The binder covers a largely helical surface of the ATP-dependent Clp protease adapter protein ClpS from an unclassified Symploca. One helical stretch presents aromatic rings among glutamates and asparagines, while another offers a mixture of polar and hydrophobic side chains. The binder is a nanobody, and it reaches this surface with all three of its variable loops, CDR1, CDR2 and CDR3.

Target sequence: MSVETIEKRSTARKHAPRYRVLLHNDDFNSMEYVVQVLISTVASLTQPEAVNIMMEAHISGIALVITCAQEHAEFYCETLKNNGLTSTMEPDE

Starting nanobody: QVQLQESGGGSVQAGGSLRLSCVASGSILRISIMDWYRQAPGKQRELVAGINNSGRTRYGDFVKGRFTISRDNAKNTVYLQMDSLKPEDTAVYYCAALVQISPNRVNRYWGHGTQVTVSS

Co-folded model of the target and the binder:
């Protein structure tokens, strides 16, 4: 069960579909690189938040990066993959 | 060192159009994202549009199809075509980029901003 009380990072519309962007464990890239990609890709993330996401992915195999509207989630997911990270997205249920 | 230089800002009447450009230069291995943000006086900086190196785009909700982002990878340049401009689009527009500067180093860079003013 992810613990995300991510206050209104997505669109202001209550009925817009929302998606969870997930980061998977990565044994290839350094922890520093993963954090740099996260904070550079998702401008709303602080460095402490990105460190926590990276550590959760490392420890548990998967971590929630952000919940947002589909268009933004697709952008984030593809960008994380384009920078060599493993990312997926799923509907927020 | 990476530098971003915006151009194309100015004054137009409501309903008009402007095209912003931003050129990235310096020690660049690859540009992963090019974004436009804006900030009006007394407001927080907000995303206008972004495009990644695969061509996928995203837009702020206020854009509602009026703006189009595109890029020319050969020139390390991003464009923002702004149509149907409204007075509430008045702001300083900033270019930002996520740049890979070496195989293990990425960073986000910001331009100095260009003023867009839309009069009634």
């Amino acid at each position: 069960m992810s613990v995300e009380t991510i206050e209104k990072r997505s669109t202001a519309r209550k009925h817009a579909p929302r998606y969870r962007v997930l980061l998977h464990n990565d044994d290839f890239n350094s922890m520093e690189y993963v954090v740099q990609v996260l904070i550079s890709t998702v401008a709303s993330l602080t460095q402490p938040e990105a460190v926590n996401i990276m550590m959760e992915a490392h420890i548990s195999g998967i971590a929630l990066v952000i919940t947002c509207a589909q268009e933004h989630a697709e952008f984030y997911c593809e960008t994380l993959k384009n920078n060599g990270l493993t990312s997926t997205m799923e509907p927020d249920e | 060192q990476v530098q971003l230089q915006e151009s194309g800002g100015g004054s137009v009447q409501a309903g008009g159009s402007l095209r912003l450009s931003c050129v990235a230069s310096g020690s660049i291995l690859r540009i992963s994202i090019m974004d436009w943000y804006r900030q009006a006086p007394g407001k927080q900086r907000e995303l206008v549009a972004g495009i990644n190196n695969s061509g996928r785009t995203r837009y702020g909700d206020f854009v509602k199809g009026r703006f189009t982002i595109s890029r020319d990878n050969a020139k390390n340049t991003v464009y923002l075509q702004m149509d149907s401009l409204k007075p509430e689009d008045t702001a300083v527009y900033y270019c930002a980029a996520l740049v890979q500067i070496s195989p293990n180093r990425v960073n986000r860079y910001w331009g100095h901003g260009t003023q867009v003013t839309v009069s009634s």

Residues are numbered sequentially along each chain, without an antibody numbering scheme. At the start, CDR1 and CDR2 lie mainly along the target stretch from E71 to N83, and CDR3 meets the stretch from Y33 to T41. Every structure and binding outcome here is a computational prediction, and none comes from an assay. Each variant is built on the working design, the best so far, and its swaps carry forward only if it comes out ahead.

## Variant 1: R56A

The CDR2 swap R56A is predicted to impair binding severely. In the working design, the arginine forms salt bridges with target E74 and E78 and rests against target F75. Alanine has neither the charge nor the reach for this, which probably explains why the variant cannot be placed reliably on the target.

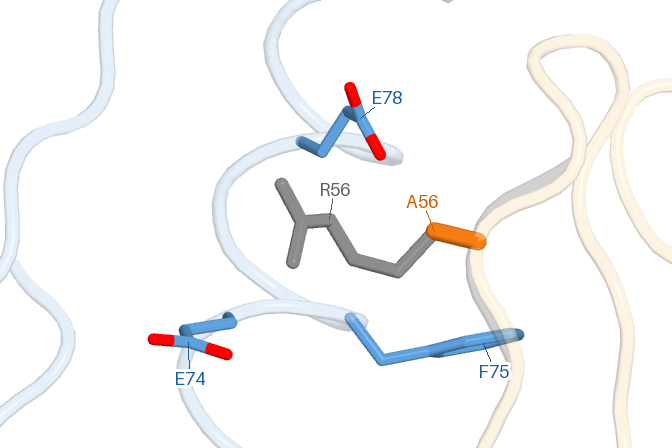
R56A, laid onto the earlier design's pose, with the old side chain in gray, the new one in orange and target E74, F75 and E78 in blue. Here and below, any dashes link polar atoms that lie close in one sampled model; some don't hold up in repeat predictions, and the text doesn't count them.

## Variant 2: R108H

With R108H in CDR3, predicted binding is greatly reduced. The arginine lies against target S40 and hydrogen bonds to its backbone, whereas the histidine variant finds no dependable binding position. Histidine is shorter, stiffer and mostly neutral, so it may be unable to present a hydrogen bond donor in the same way.

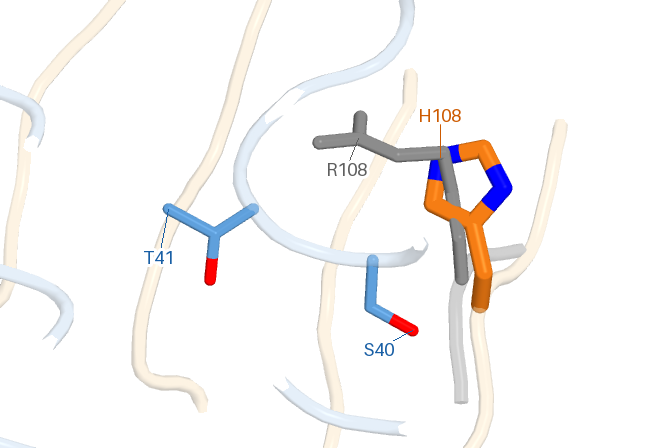
R108H, laid onto the earlier design's pose, beside target S40 and T41.

## Variant 3: N52H

N52H, in CDR2, comes out behind in the prediction. The asparagine contacts the ring of target F75 and hydrogen bonds to target E78. With histidine the modelled complex is uncertain, suggesting that a ring fits this spot less well than a compact amide.

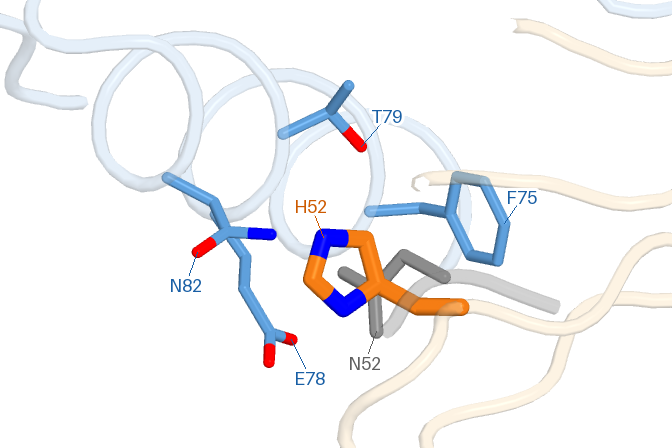
N52H among target F75, E78, T79 and N82.

## Variant 4: S54T

Predicted binding is essentially unchanged by the CDR2 swap S54T. The serine hydrogen bonds to target N82, while threonine makes no consistent contact. That bond seems to contribute little, perhaps because binder N53 also engages N82 in the working design. Serine stays.

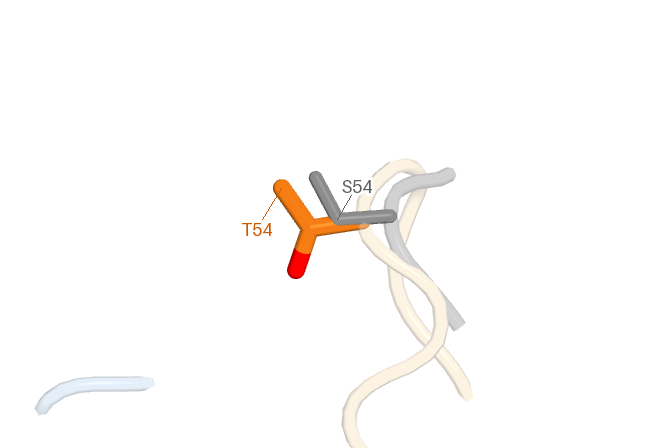
S54T, with the old binder laid onto the new pose and no target residue near enough to draw.

## Variant 5: I51V and R58M

Together, the CDR2 swaps I51V and R58M are expected to enhance affinity greatly. Binder position 51 only grazes target F75, before and after. At position 58, methionine keeps the arginine's contacts with target E71, H72 and F75 and adds Y76.

A flexible, uncharged chain can settle against aromatic rings without the cost of stripping water from a charged group. That is a plausible reason for the gain, although this variant alone cannot separate the two swaps. Both enter the working design.

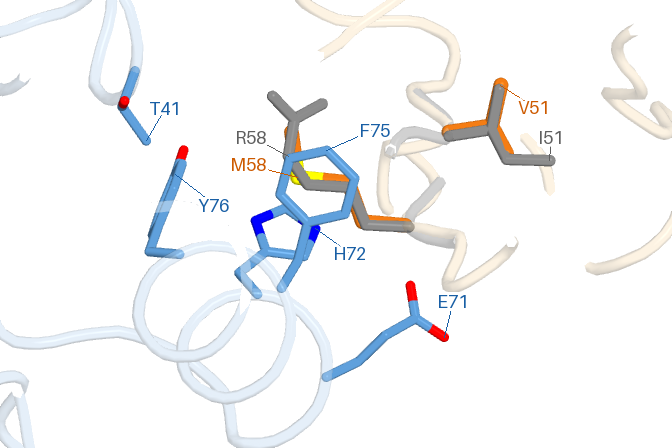
R58M and I51V with target T41, E71, H72, F75 and Y76.

## Variant 6: R108W

The CDR3 swap R108W comes out far behind in the prediction. Tryptophan preserves both the contact with target S40 and the hydrogen bond to its backbone. Elsewhere, however, binder I33 and L98 lose target T41, and the backbone of binder Y59 loses its bond to target H72. Binder N53 gains some packing against target N82. The bulky ring appears to keep its own contacts at the price of disturbing the wider interface.

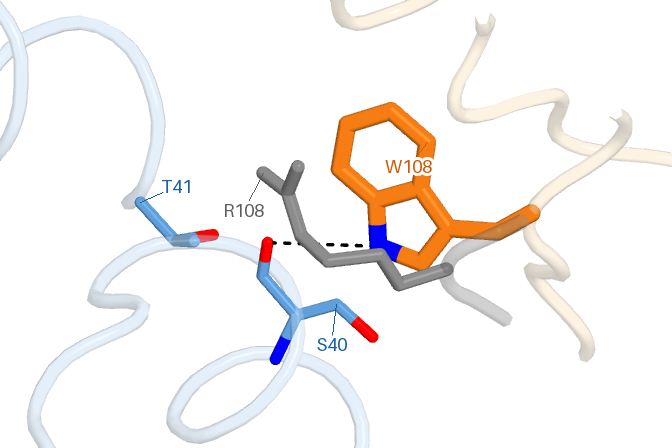
R108W next to target S40 and T41.

## Variant 7: M58L and Y59D

Combining M58L and Y59D in CDR2 is expected to reduce affinity sharply. In the working design, the methionine lies against target E71, H72, F75 and Y76, and the backbone of Y59 bonds to E71 and H72. The variant has no trustworthy placement. Branched leucine may fit poorly, or aspartate may be repelled by target E71, but the effects cannot be told apart.

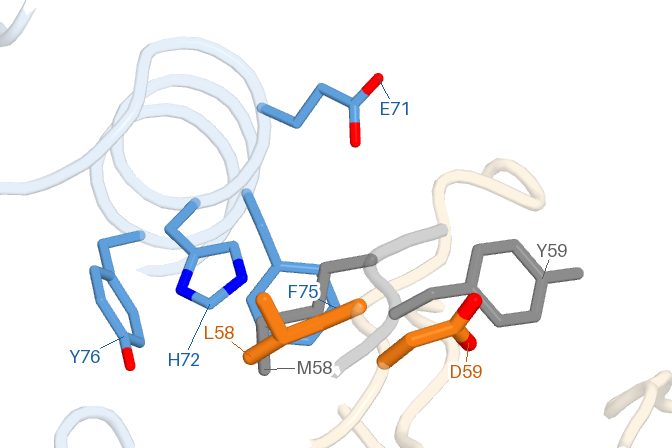
M58L and Y59D with target E71, H72, F75 and Y76.

## Variant 8: I33L

I33L, in CDR1, is predicted to impair binding. Isoleucine spans both stretches of the target, touching T41 on one and F75 and T79 on the other. Leucine retains only F75. Since the two side chains are equal in size and similarly hydrophobic, the position of the branch is the likely cause.

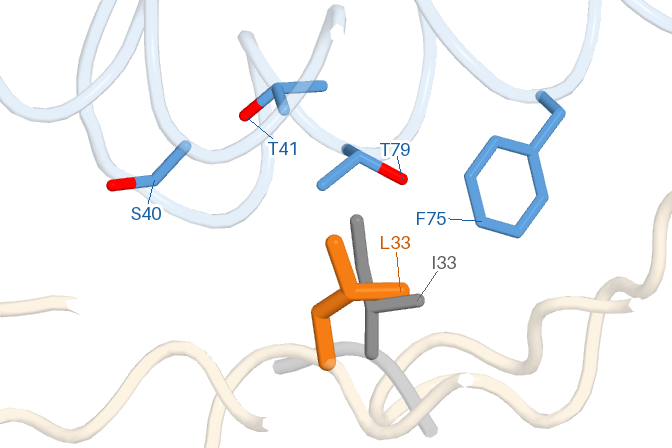
I33L with target S40, T41, F75 and T79.

## Variant 9: N107S

The CDR3 swap N107S leaves predicted binding about the same. In the working design the asparagine hydrogen bonds to target Q36, whereas the shorter serine merely brushes target S40. A surface hydrogen bond often gains little over bonding to water, which may be the case here. Asparagine is kept.

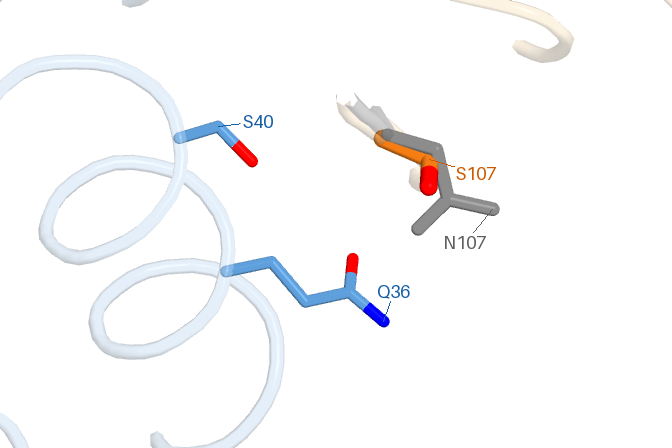
N107S near target Q36 and S40.

## Variant 10: R108N

Predicted binding is much reduced by R108N in CDR3. The arginine's hold on target S40 and its backbone gives way to a complex too uncertain to interpret. Histidine, tryptophan and asparagine can all donate hydrogen bonds, yet none substitutes. The position therefore seems to need arginine's combination of length, flexibility and charge.

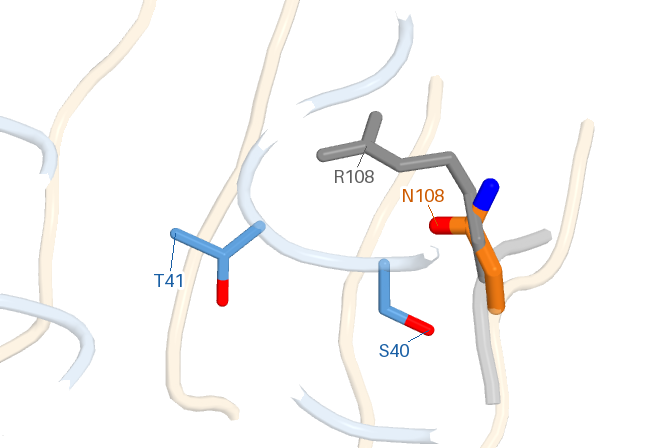
R108N beside target S40 and T41.

## Variant 11: S32Y

S32Y, in CDR1, is expected to reduce affinity substantially. The serine hydrogen bonds to target N83, and with tyrosine the nanobody no longer settles convincingly on the target. Tyrosine also has a hydroxyl, but carries it beyond a large ring for which there is probably no room.

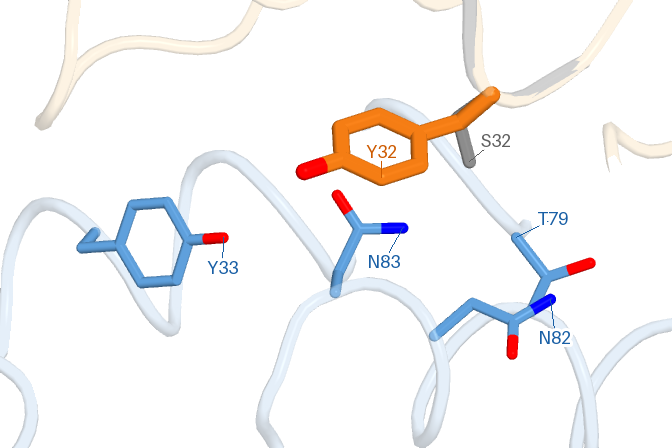
S32Y with target Y33, T79, N82 and N83.

## Variant 12: R105Y

The CDR3 swap R105Y is predicted to improve binding. Arginine and tyrosine each make only glancing contact with target Y33, so the contacts do not explain the gain. Tyrosine joins V51 and M58 in the working design.

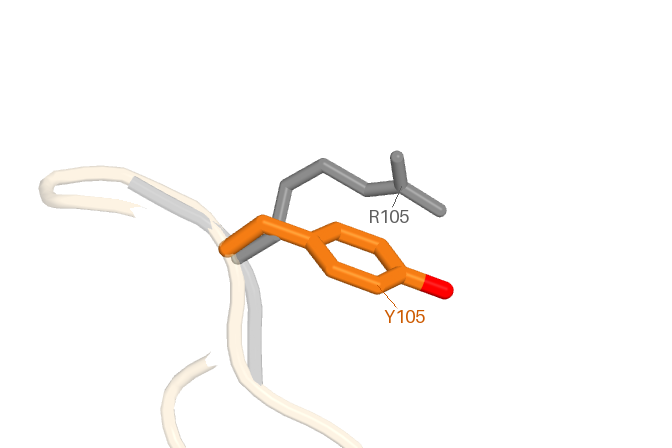
R105Y, with no target residue close enough to draw.

## Variant 13: M58V

With M58V in CDR2, the variant comes out far behind in the prediction. Valine still meets target E71, H72 and F75 but loses Y76, and binder N52 loses a hydrogen bond it makes to target T79 in the working design. Both valine and the original arginine miss Y76, which supports the idea that methionine's reach to this ring matters.

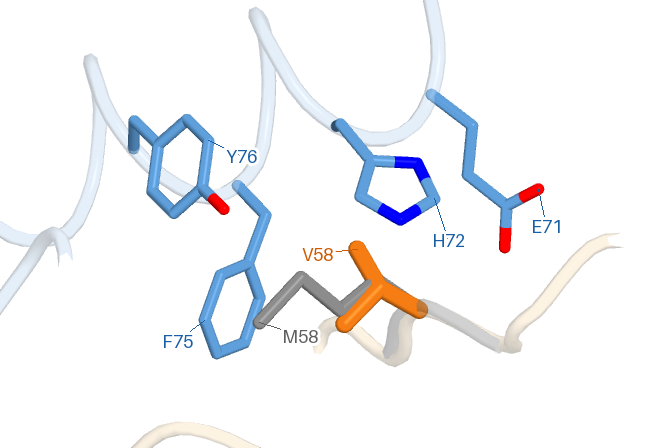
M58V facing target E71, H72, F75 and Y76.

## Variant 14: L98A

Predicted binding is greatly improved by L98A in CDR3. Leucine touches target S40 and T41, and alanine only S40, but other residues in the loop gain contacts. Binder Y105 now rests against target Q36, the backbone of binder V106 bonds to Q36, and binder R108 reaches target A43.

In exchange, binder V106 leaves target Y33, binder N107 loses its bond to Q36, and binder R30 loses its bond to the backbone of target N82. A reasonable reading is that the smaller side chain lets CDR3 settle more favorably along the helix. The working design takes on A98.

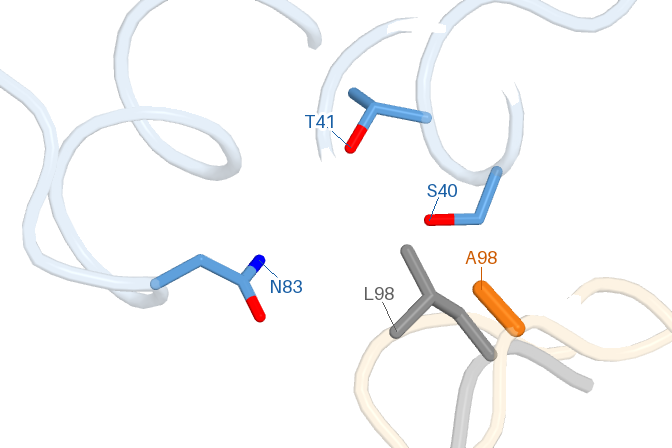
L98A with target S40, T41 and N83.

## Variant 15: R30N

R30N, in CDR1, comes out about level in the prediction. The arginine hydrogen bonds to target N83, while asparagine has no lasting contact with the target. This bond appears dispensable, possibly because binder S32 also serves N83. The working design retains arginine.

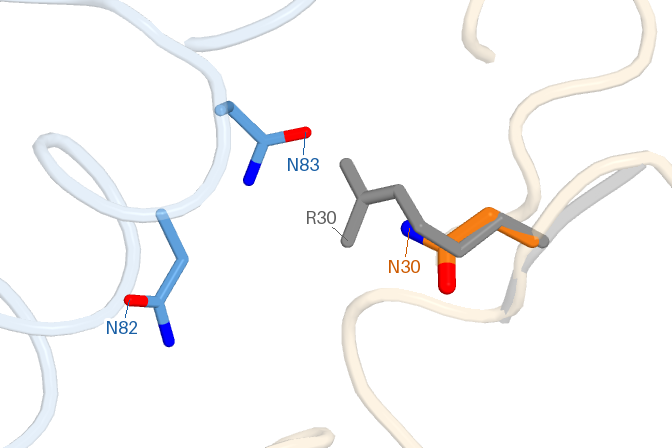
R30N near target N82 and N83.

## Variant 16: Y105W

The CDR3 swap Y105W is expected to leave affinity much as it is. Either ring lies against target Q36, so the larger surface of tryptophan seems to add nothing useful. Tyrosine remains.

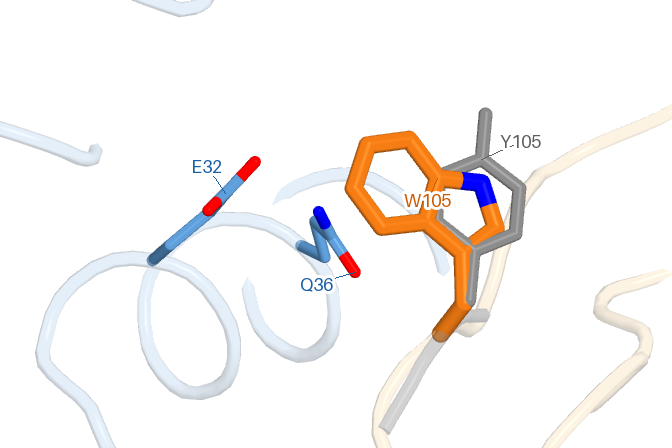
Y105W with target E32 and Q36.

## Variant 17: V51I

V51I restores the original CDR2 residue, and predicted binding is effectively unchanged. Both side chains only skim target F75. This indifference suggests that R58M supplies the gain in variant 5, though the comparison is made in a later design. Valine stays.

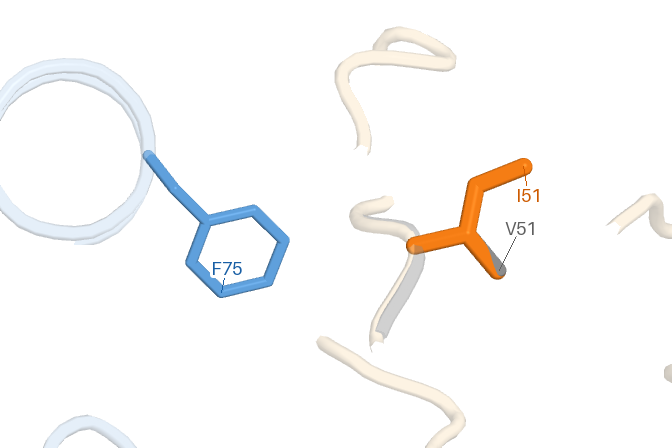
V51I beside target F75.

## Variant 18: G50R

G50R, in CDR2, is predicted to impair binding. Glycine hardly contacts target F75, whereas arginine lies against that ring and hydrogen bonds to the backbone of target T41. Meanwhile, binder R108 loses target A43. The cost of fitting a large, charged side chain into the interface may outweigh its new contacts, and glycine is kept.

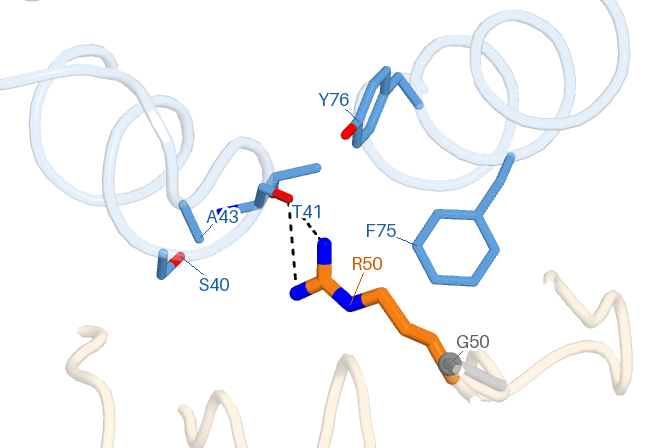
G50R among target S40, T41, A43, F75 and Y76.

## The final design

The best design overall is variant 14, which carries I51V, R58M, L98A and R105Y. It comes out far ahead of the starting nanobody in the prediction, and its interface is modelled with confidence.

Final sequence: QVQLQESGGGSVQAGGSLRLSCVASGSILRISIMDWYRQAPGKQRELVAGVNNSGRTMYGDFVKGRFTISRDNAKNTVYLQMDSLKPEDTAVYYCAAAVQISPNYVNRYWGHGTQVTVSS

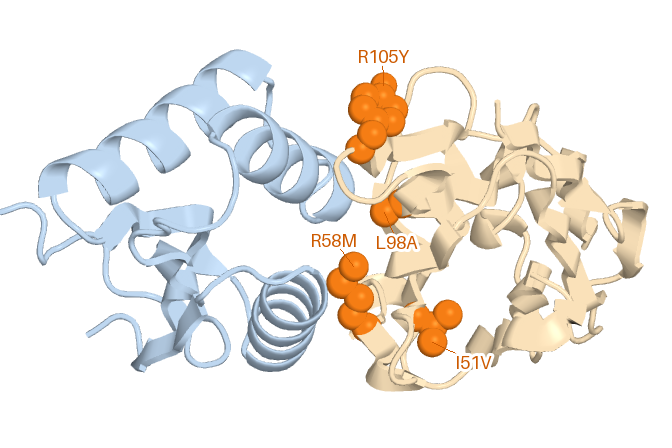
The whole final complex, with the target in pale blue, the binder in pale orange and the side chains changed by I51V, R58M, L98A and R105Y as orange spheres.

## What this target wants

The predictions favor a close fit around target F75, supplied by binder I33, N52, R56 and M58. Position 33 prefers isoleucine, which bridges to target T41 and T79, and position 52 prefers a compact amide that bonds to target E78 and T79. Position 56 calls for a long, positive side chain facing target E74 and E78. Position 58 does best with flexible, nonpolar methionine reaching target Y76, next to the backbone hydrogen bonds of binder Y59.

On the other helical stretch, the predictions favor arginine at binder position 108 against target S40, a small residue at 98, and tyrosine or tryptophan at 105 beside target Q36. Binder positions 30, 51, 54 and 107 tolerate the swaps tried, even where a hydrogen bond is lost.

The predictions argue against replacing binder R108, removing the long charged side chain at 56, shortening M58, or adding bulk at G50, S32 or N52. They favor side chains that let all three loops sit well together, even over larger ones that make more contacts of their own.